Scientist: The target is ribosome-binding factor A from the Patescibacteria group: MFSRIDRLNELLKREIGEILLKEEDFDRDILVTITEVDVSGDLSEAKVFVSVMPANRRQEIMRSLNSDIYEIQKMLDRKLNIKKVPKIIFYEEKRVEEAGRIEELISKIHKDDS

The starting binder is an antibody Fv: VH: QVQLQQSDAELVKPGASVKISCKASGYSVLRPYMHWAKQKPEQGLEWIGYIKPSNGNTKYNEKFKGKATLTADKSSSTAYMQLNSLTSEDSAVYFCKRRTIPHWGQGTTLTVSS VL: DIQMTQSPASLSVSVGETVTITCRASENINNELAWYQQKQGKSPQLLVYAASRLADGVPSRFSGSGSGTQYSLKINSLQSEDFGSYYCQHDKDYPLTFGGGTRLEIK

Where does it sit?

Colleague: All structures and outcomes here are a model's predictions, plausible but untested by experiment. HC and LC mark the binder's heavy and light chains, each numbered sequentially; unprefixed residues are the target's.

The heavy chain faces an acidic surface including D25, E60, D68 and E71. The light chain surrounds Y70 and forms salt bridges with K74, D77, R78 and K87.

Scientist: Each step is compared with the incumbent, the best design so far. What do HC Y27→F and HC R31→E do?

Colleague: Predicted affinity falls sharply. HC R31 bridges to D68 and contacts F26 and S64, whereas glutamate only grazes E23. The pose shifts, and the ring at HC 27 moves from S67 to E60 and S64. Reversing a charge beside acidic residues is a plausible cause, though not isolated.

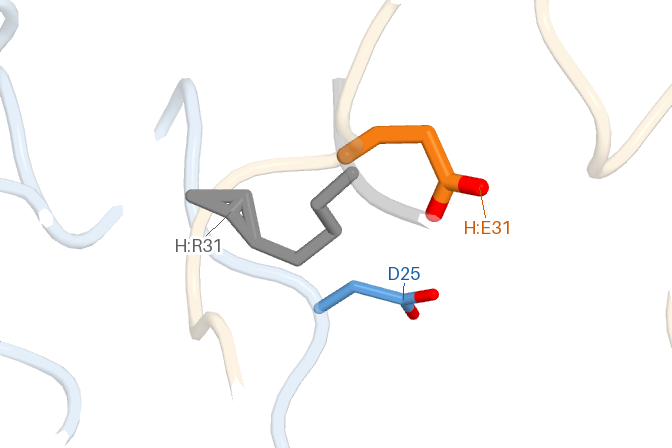
HC R31→E near D25, with the old binder overlaid on the new pose (old side chain gray, new orange, target residues blue). Dashes in these pictures mark polar contacts in a single prediction; some don't hold up in repeat predictions, and the text doesn't count them.

Scientist: And HC P102→A?

Colleague: It is computed to be favorable and becomes the incumbent. Alanine gives up most of proline's packing against Y70, but HC R99 gains a salt bridge to E24 and escapes the like charge of K74. Removing the rigid proline may let the loop settle better.

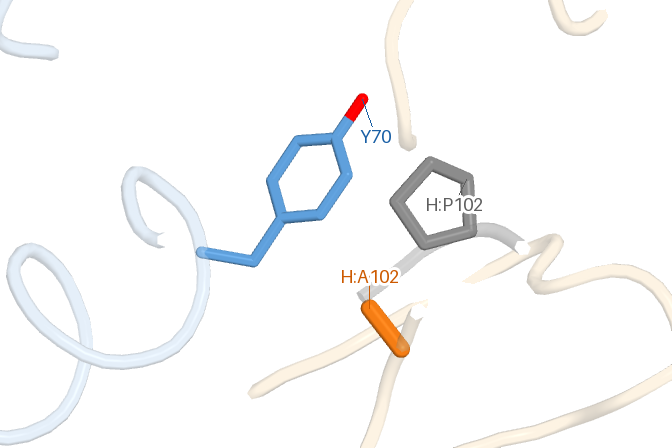
HC P102→A beside Y70, with the old binder overlaid on the new pose.

Scientist: What about HC P32→V?

Colleague: That is predicted to weaken binding, so proline stays. Both residues merely brush the acidic patch, but HC S28 loses its hydrogen bonds to E60. Proline may help by shaping this loop.

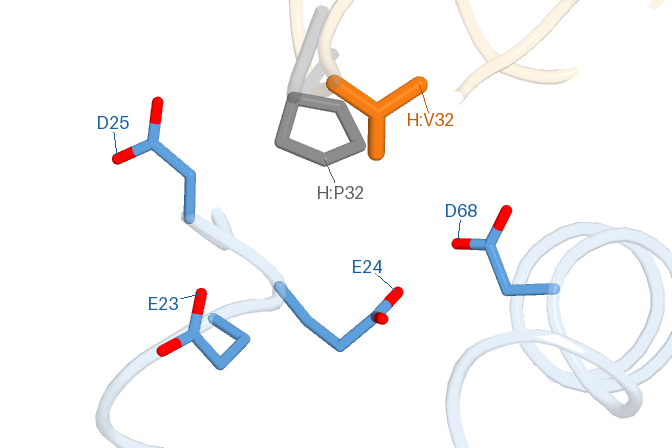
HC P32→V near E23, E24, D25 and D68.

Scientist: HC Y27→W with LC R53→K?

Colleague: The pair is predicted to be strongly deleterious, with no reliable pose. HC Y27 hardly contacts the target, while LC R53 engages Q73, D77 and the V85 backbone. Lysine keeps the charge but lacks arginine's branched hydrogen-bonding group; the bulky tryptophan could also be responsible.

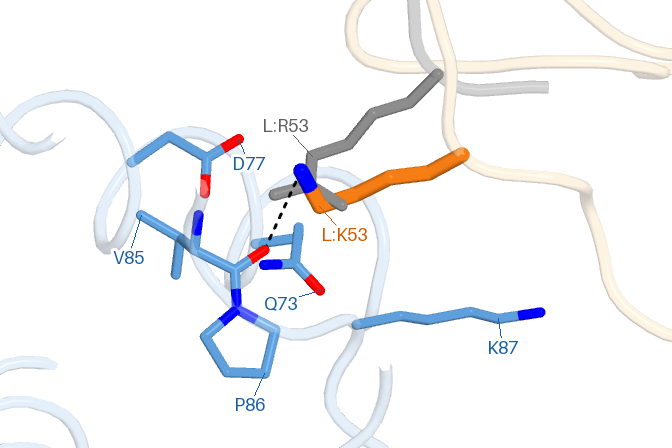
LC R53→K near Q73, D77 and V85.

Scientist: How about HC S28→Y, HC K52→R, LC Y49→L and LC D56→F?

Colleague: They are computed to be very unfavorable, and the binder cannot be placed with confidence. The replaced side chains include a hydrogen-bond partner for E60, a ring against Y70 and Q73, and a charge partner for K87. Which matters most is unclear.

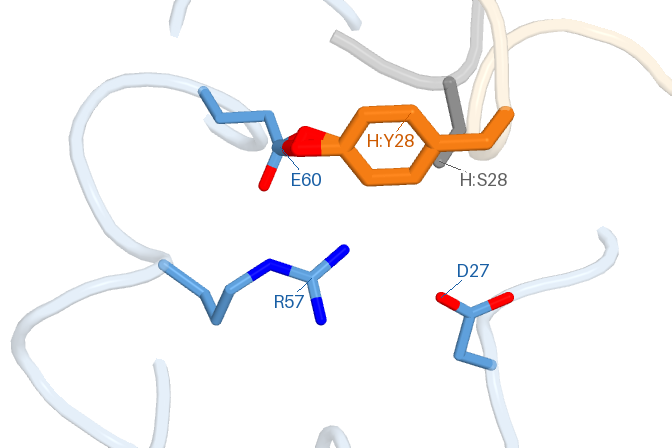
HC S28→Y near D27, R57 and E60.

Scientist: Take HC Y27→Q, HC S28→H, HC P32→Y and HC R98→S.

Colleague: Predicted affinity drops steeply, leaving no trustworthy pose. Serine probably cannot replace the bonds from HC R98 to S64, S67 and D68, though the other edits may contribute.

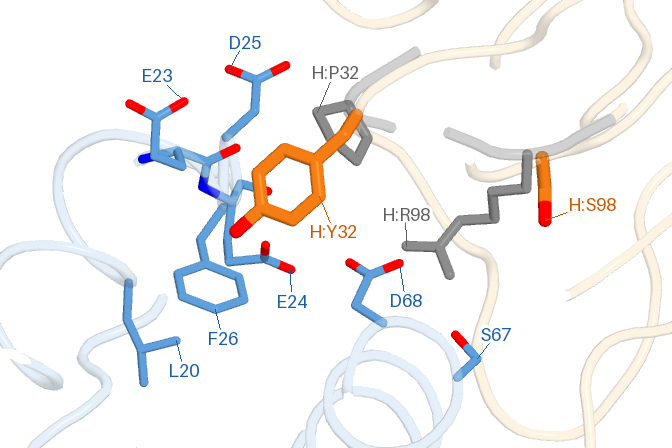
HC P32→Y and HC R98→S near D25, S67 and D68, overlaid on the earlier design's pose.

Scientist: What of HC R31→K, HC R98→Y, HC R99→K and HC I101→V?

Colleague: These are predicted to weaken binding greatly, and the new contacts are uncertain. In the incumbent, HC R98 and HC R99 both bridge to D68, and HC I101 rests against Y70 and E71. The combination may disturb too much of that network.

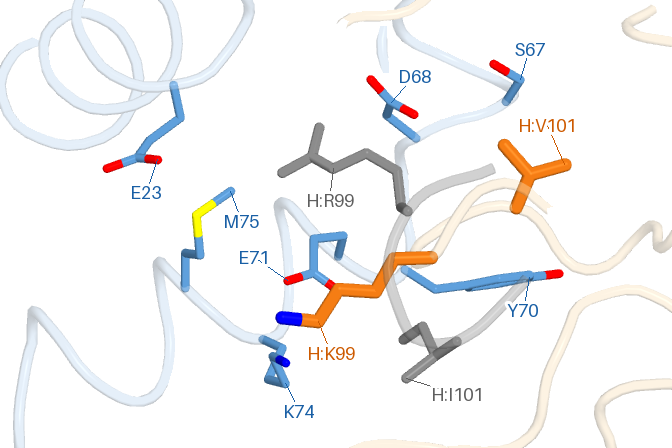
HC R99→K and HC I101→V near D68, Y70 and E71, overlaid on the earlier design's pose.

Scientist: And HC Y27→F alone?

Colleague: It is predicted to be roughly neutral, so the incumbent stands. Tyrosine only skims E60; phenylalanine lies against R63, but HC S28 loses its E60 hydrogen bonds, perhaps offsetting the gain. This points to HC R31→E as the first step's problem, although the background differs.

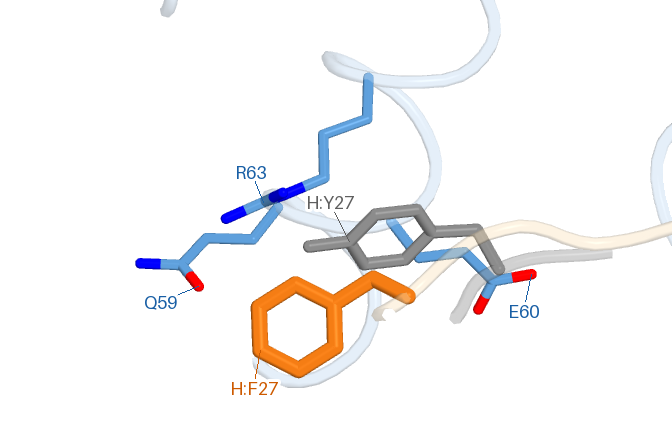
HC Y27→F near Q59, E60 and R63.

Scientist: HC Y27→L, HC S54→E, LC A55→G and LC D56→E?

Colleague: Together they are computed to be unfavorable. The pose shifts and leucine reaches E60 and S64, but the HC S54 hydrogen bond to D25 and the LC D56 bridge to K87 disappear. Glycine also covers less of Y70. These losses seem to outweigh the gains.

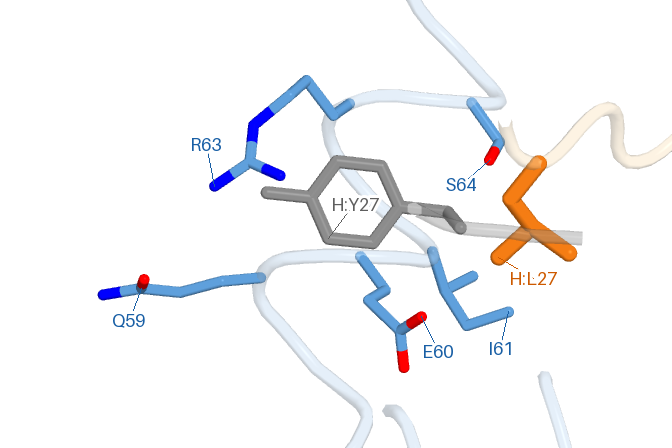
HC Y27→L near E60, R63 and S64.

Scientist: What happens with HC R99→G, HC T100→M, HC A102→G and LC R53→Y?

Colleague: Predicted affinity falls a long way. Methionine meets K74 in a shifted pose, but the arginines' salt bridges to E24, D68 and D77 vanish. The glycines may also loosen the loop.

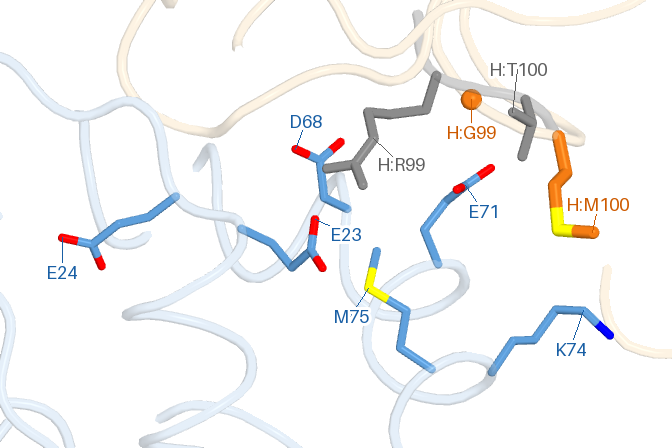
HC R99→G and HC T100→M near E24, D68, E71 and K74.

Scientist: How about HC G26→W, LC N30→D, LC E32→D and LC D56→F?

Colleague: They are predicted to strengthen binding, and all carry forward. Tryptophan covers Q59, E60 and R63, where glycine has no stable contact. LC D30 gains a backbone hydrogen bond to R78, and LC D32 bridges to K74 as well as R78. LC F56 gives up the K87 salt bridge but keeps the backbone bond to Y70. Added packing and better charge pairing could both contribute.

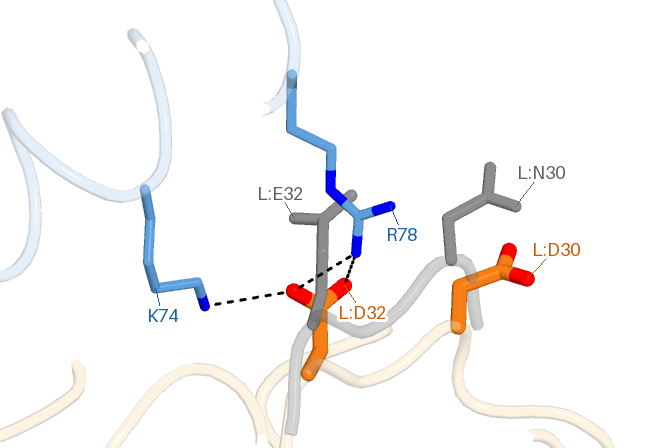
LC E32→D and LC N30→D near K74 and R78.

Scientist: Take HC P32→N, HC T100→A, LC D32→Y and LC R53→Y.

Colleague: That set is computed to be highly unfavorable, with no dependable pose. The tyrosines remove charge partners for K74, R78 and D77, probably a greater loss than the faint contacts of the heavy-chain residues.

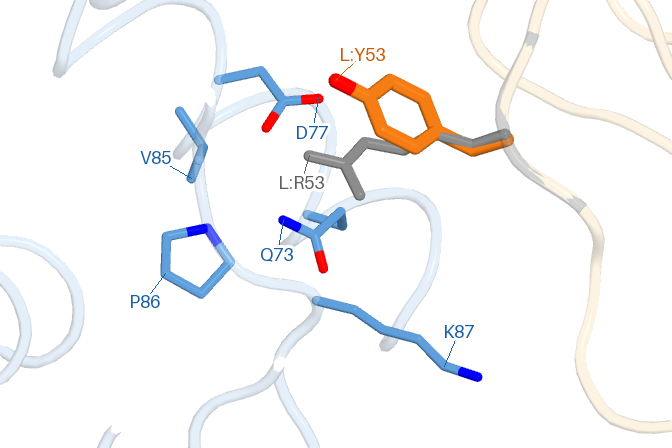
LC R53→Y near Q73, D77 and V85, overlaid on the earlier design's pose.

Scientist: HC P32→V with LC A55→I?

Colleague: Binding is predicted to weaken markedly. Isoleucine contacts Y70 as alanine does, and valine stays peripheral, but HC S28 again loses hydrogen bonding to E60, and HC W26 leaves Q59. The contacts don't fully explain so large a drop.

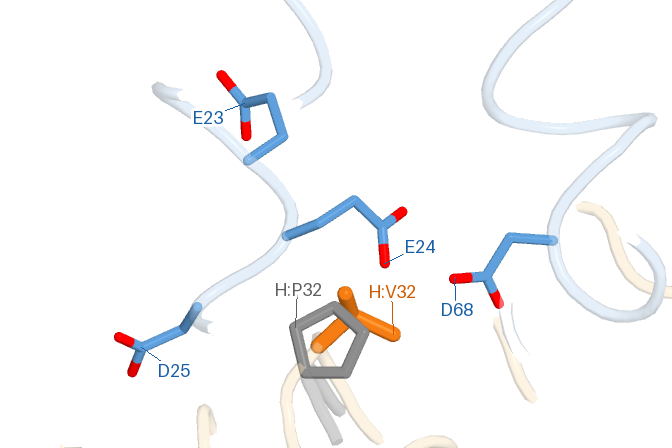
HC P32→V beside E23, E24, D25 and D68.

Scientist: And HC S54→N with LC Y49→P?

Colleague: These are predicted to be severely deleterious. Asparagine loses serine's hydrogen bond to D25, while proline keeps Y70 but loses Q73 and K74. The pose shifts, and proline may distort the framework too.

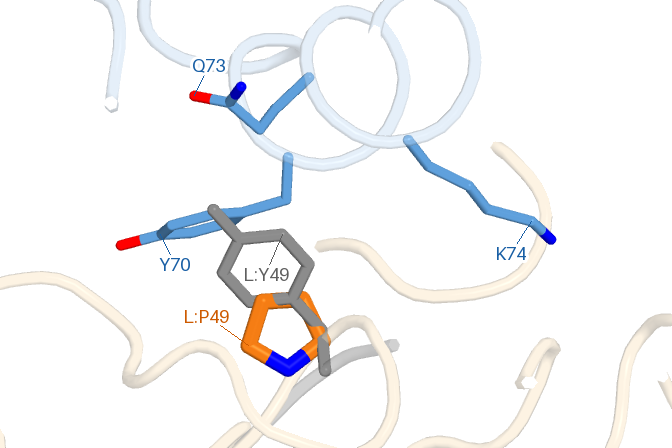
LC Y49→P near Y70, Q73 and K74.

Scientist: What about HC S28→T and HC T100→R?

Colleague: Predicted affinity rises, giving a new incumbent. HC T28 keeps the E60 hydrogen bond and adds a backbone bond to S64. HC R100 turns a glancing contact with E71 into a salt bridge and backbone hydrogen bond, despite the positive K74 nearby. Either edit could supply the gain.

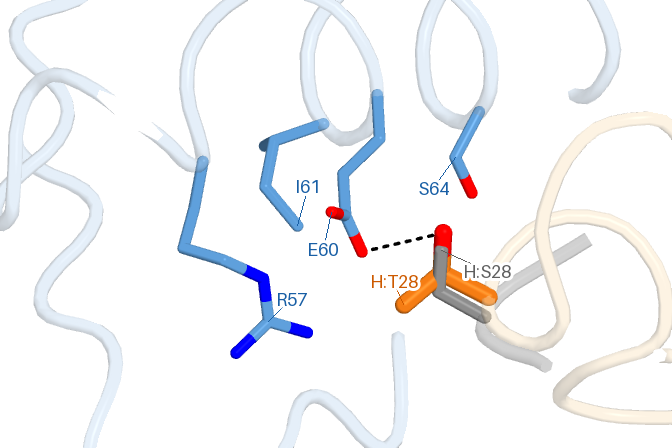
HC S28→T near E60 and S64.

Scientist: LC R53→L?

Colleague: It is predicted to be deleterious. Leucine only brushes Q73 and D77, losing the salt bridge and the bond to the V85 backbone. This isolated edit suggests that arginine's polar tip matters.

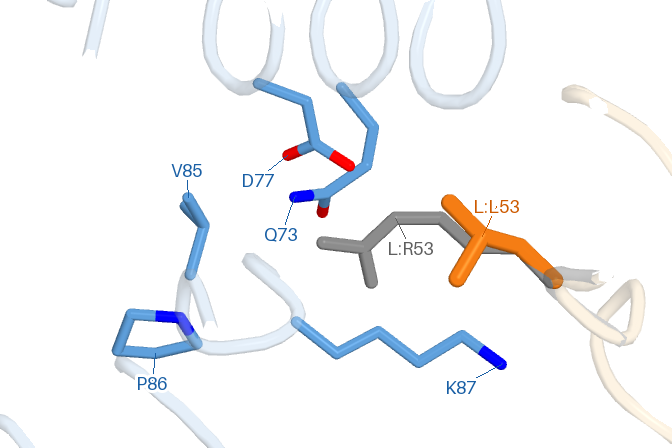
LC R53→L near Q73, D77 and V85.

Scientist: What do HC P32→D, HC S54→D, HC R98→K and HC R100→T do?

Colleague: They are computed to be strongly unfavorable. HC D32 approaches D68 and HC D54 approaches D25, suggesting repulsion. Lysine bridges to D68 but loses arginine's bonds to S64, and threonine forfeits the E71 salt bridge.

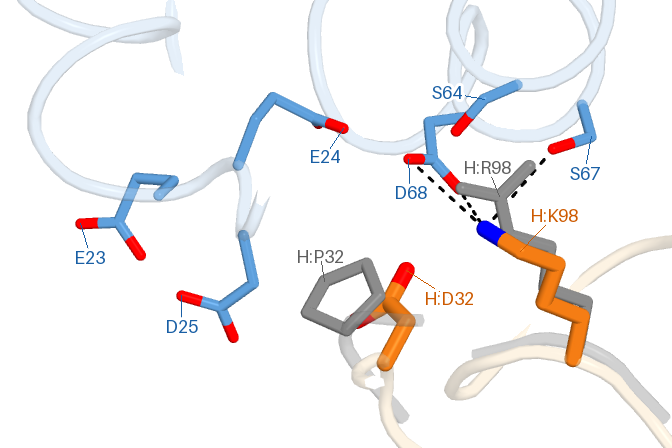
HC R98→K and HC P32→D near D25, S64, S67 and D68.

Scientist: Which design is best overall?

Colleague: The one carrying HC G26→W, HC S28→T, HC T100→R, HC P102→A, LC N30→D, LC E32→D and LC D56→F. Its modelled interface is confident, and it is predicted to be far better than the start: VH: QVQLQQSDAELVKPGASVKISCKASWYTVLRPYMHWAKQKPEQGLEWIGYIKPSNGNTKYNEKFKGKATLTADKSSSTAYMQLNSLTSEDSAVYFCKRRRIAHWGQGTTLTVSS VL: DIQMTQSPASLSVSVGETVTITCRASENIDNDLAWYQQKQGKSPQLLVYAASRLAFGVPSRFSGSGSGTQYSLKINSLQSEDFGSYYCQHDKDYPLTFGGGTRLEIK

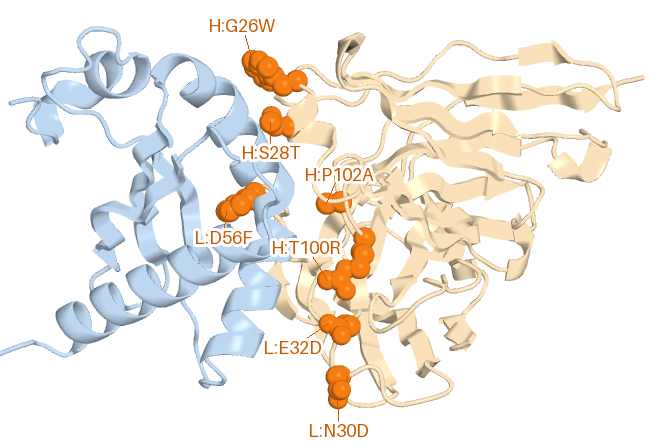
The final complex, with the target pale blue, the binder pale orange and the changed side chains as orange spheres.

Scientist: So what does this target want?

Colleague: The predictions favor matching charge patch by patch. Arginines at HC 31, 98, 99 and 100 face the acidic surface of E24, D25, D27, D68 and E71. LC R53 pairs with D77, while LC D32 and LC D91 meet the basic patch of K74 and R78.

They also favor hydrophobic cover around Y70 from LC L46, LC Y49, LC A55 and LC F56, which in the final model also reaches I69, K87 and I89. HC W26 supplies a broad ring near R63, and small hydroxyl side chains at HC 28 and 54 bond to E60 and D25.

They argue against acids at HC 31, 32 or 54, and against replacing LC R53, LC Y49 or HC P32. The clearest preferences are alanine over proline at HC 102, proline over valine at HC 32, and arginine over leucine at LC 53; the others rest on combined edits and modelled contacts.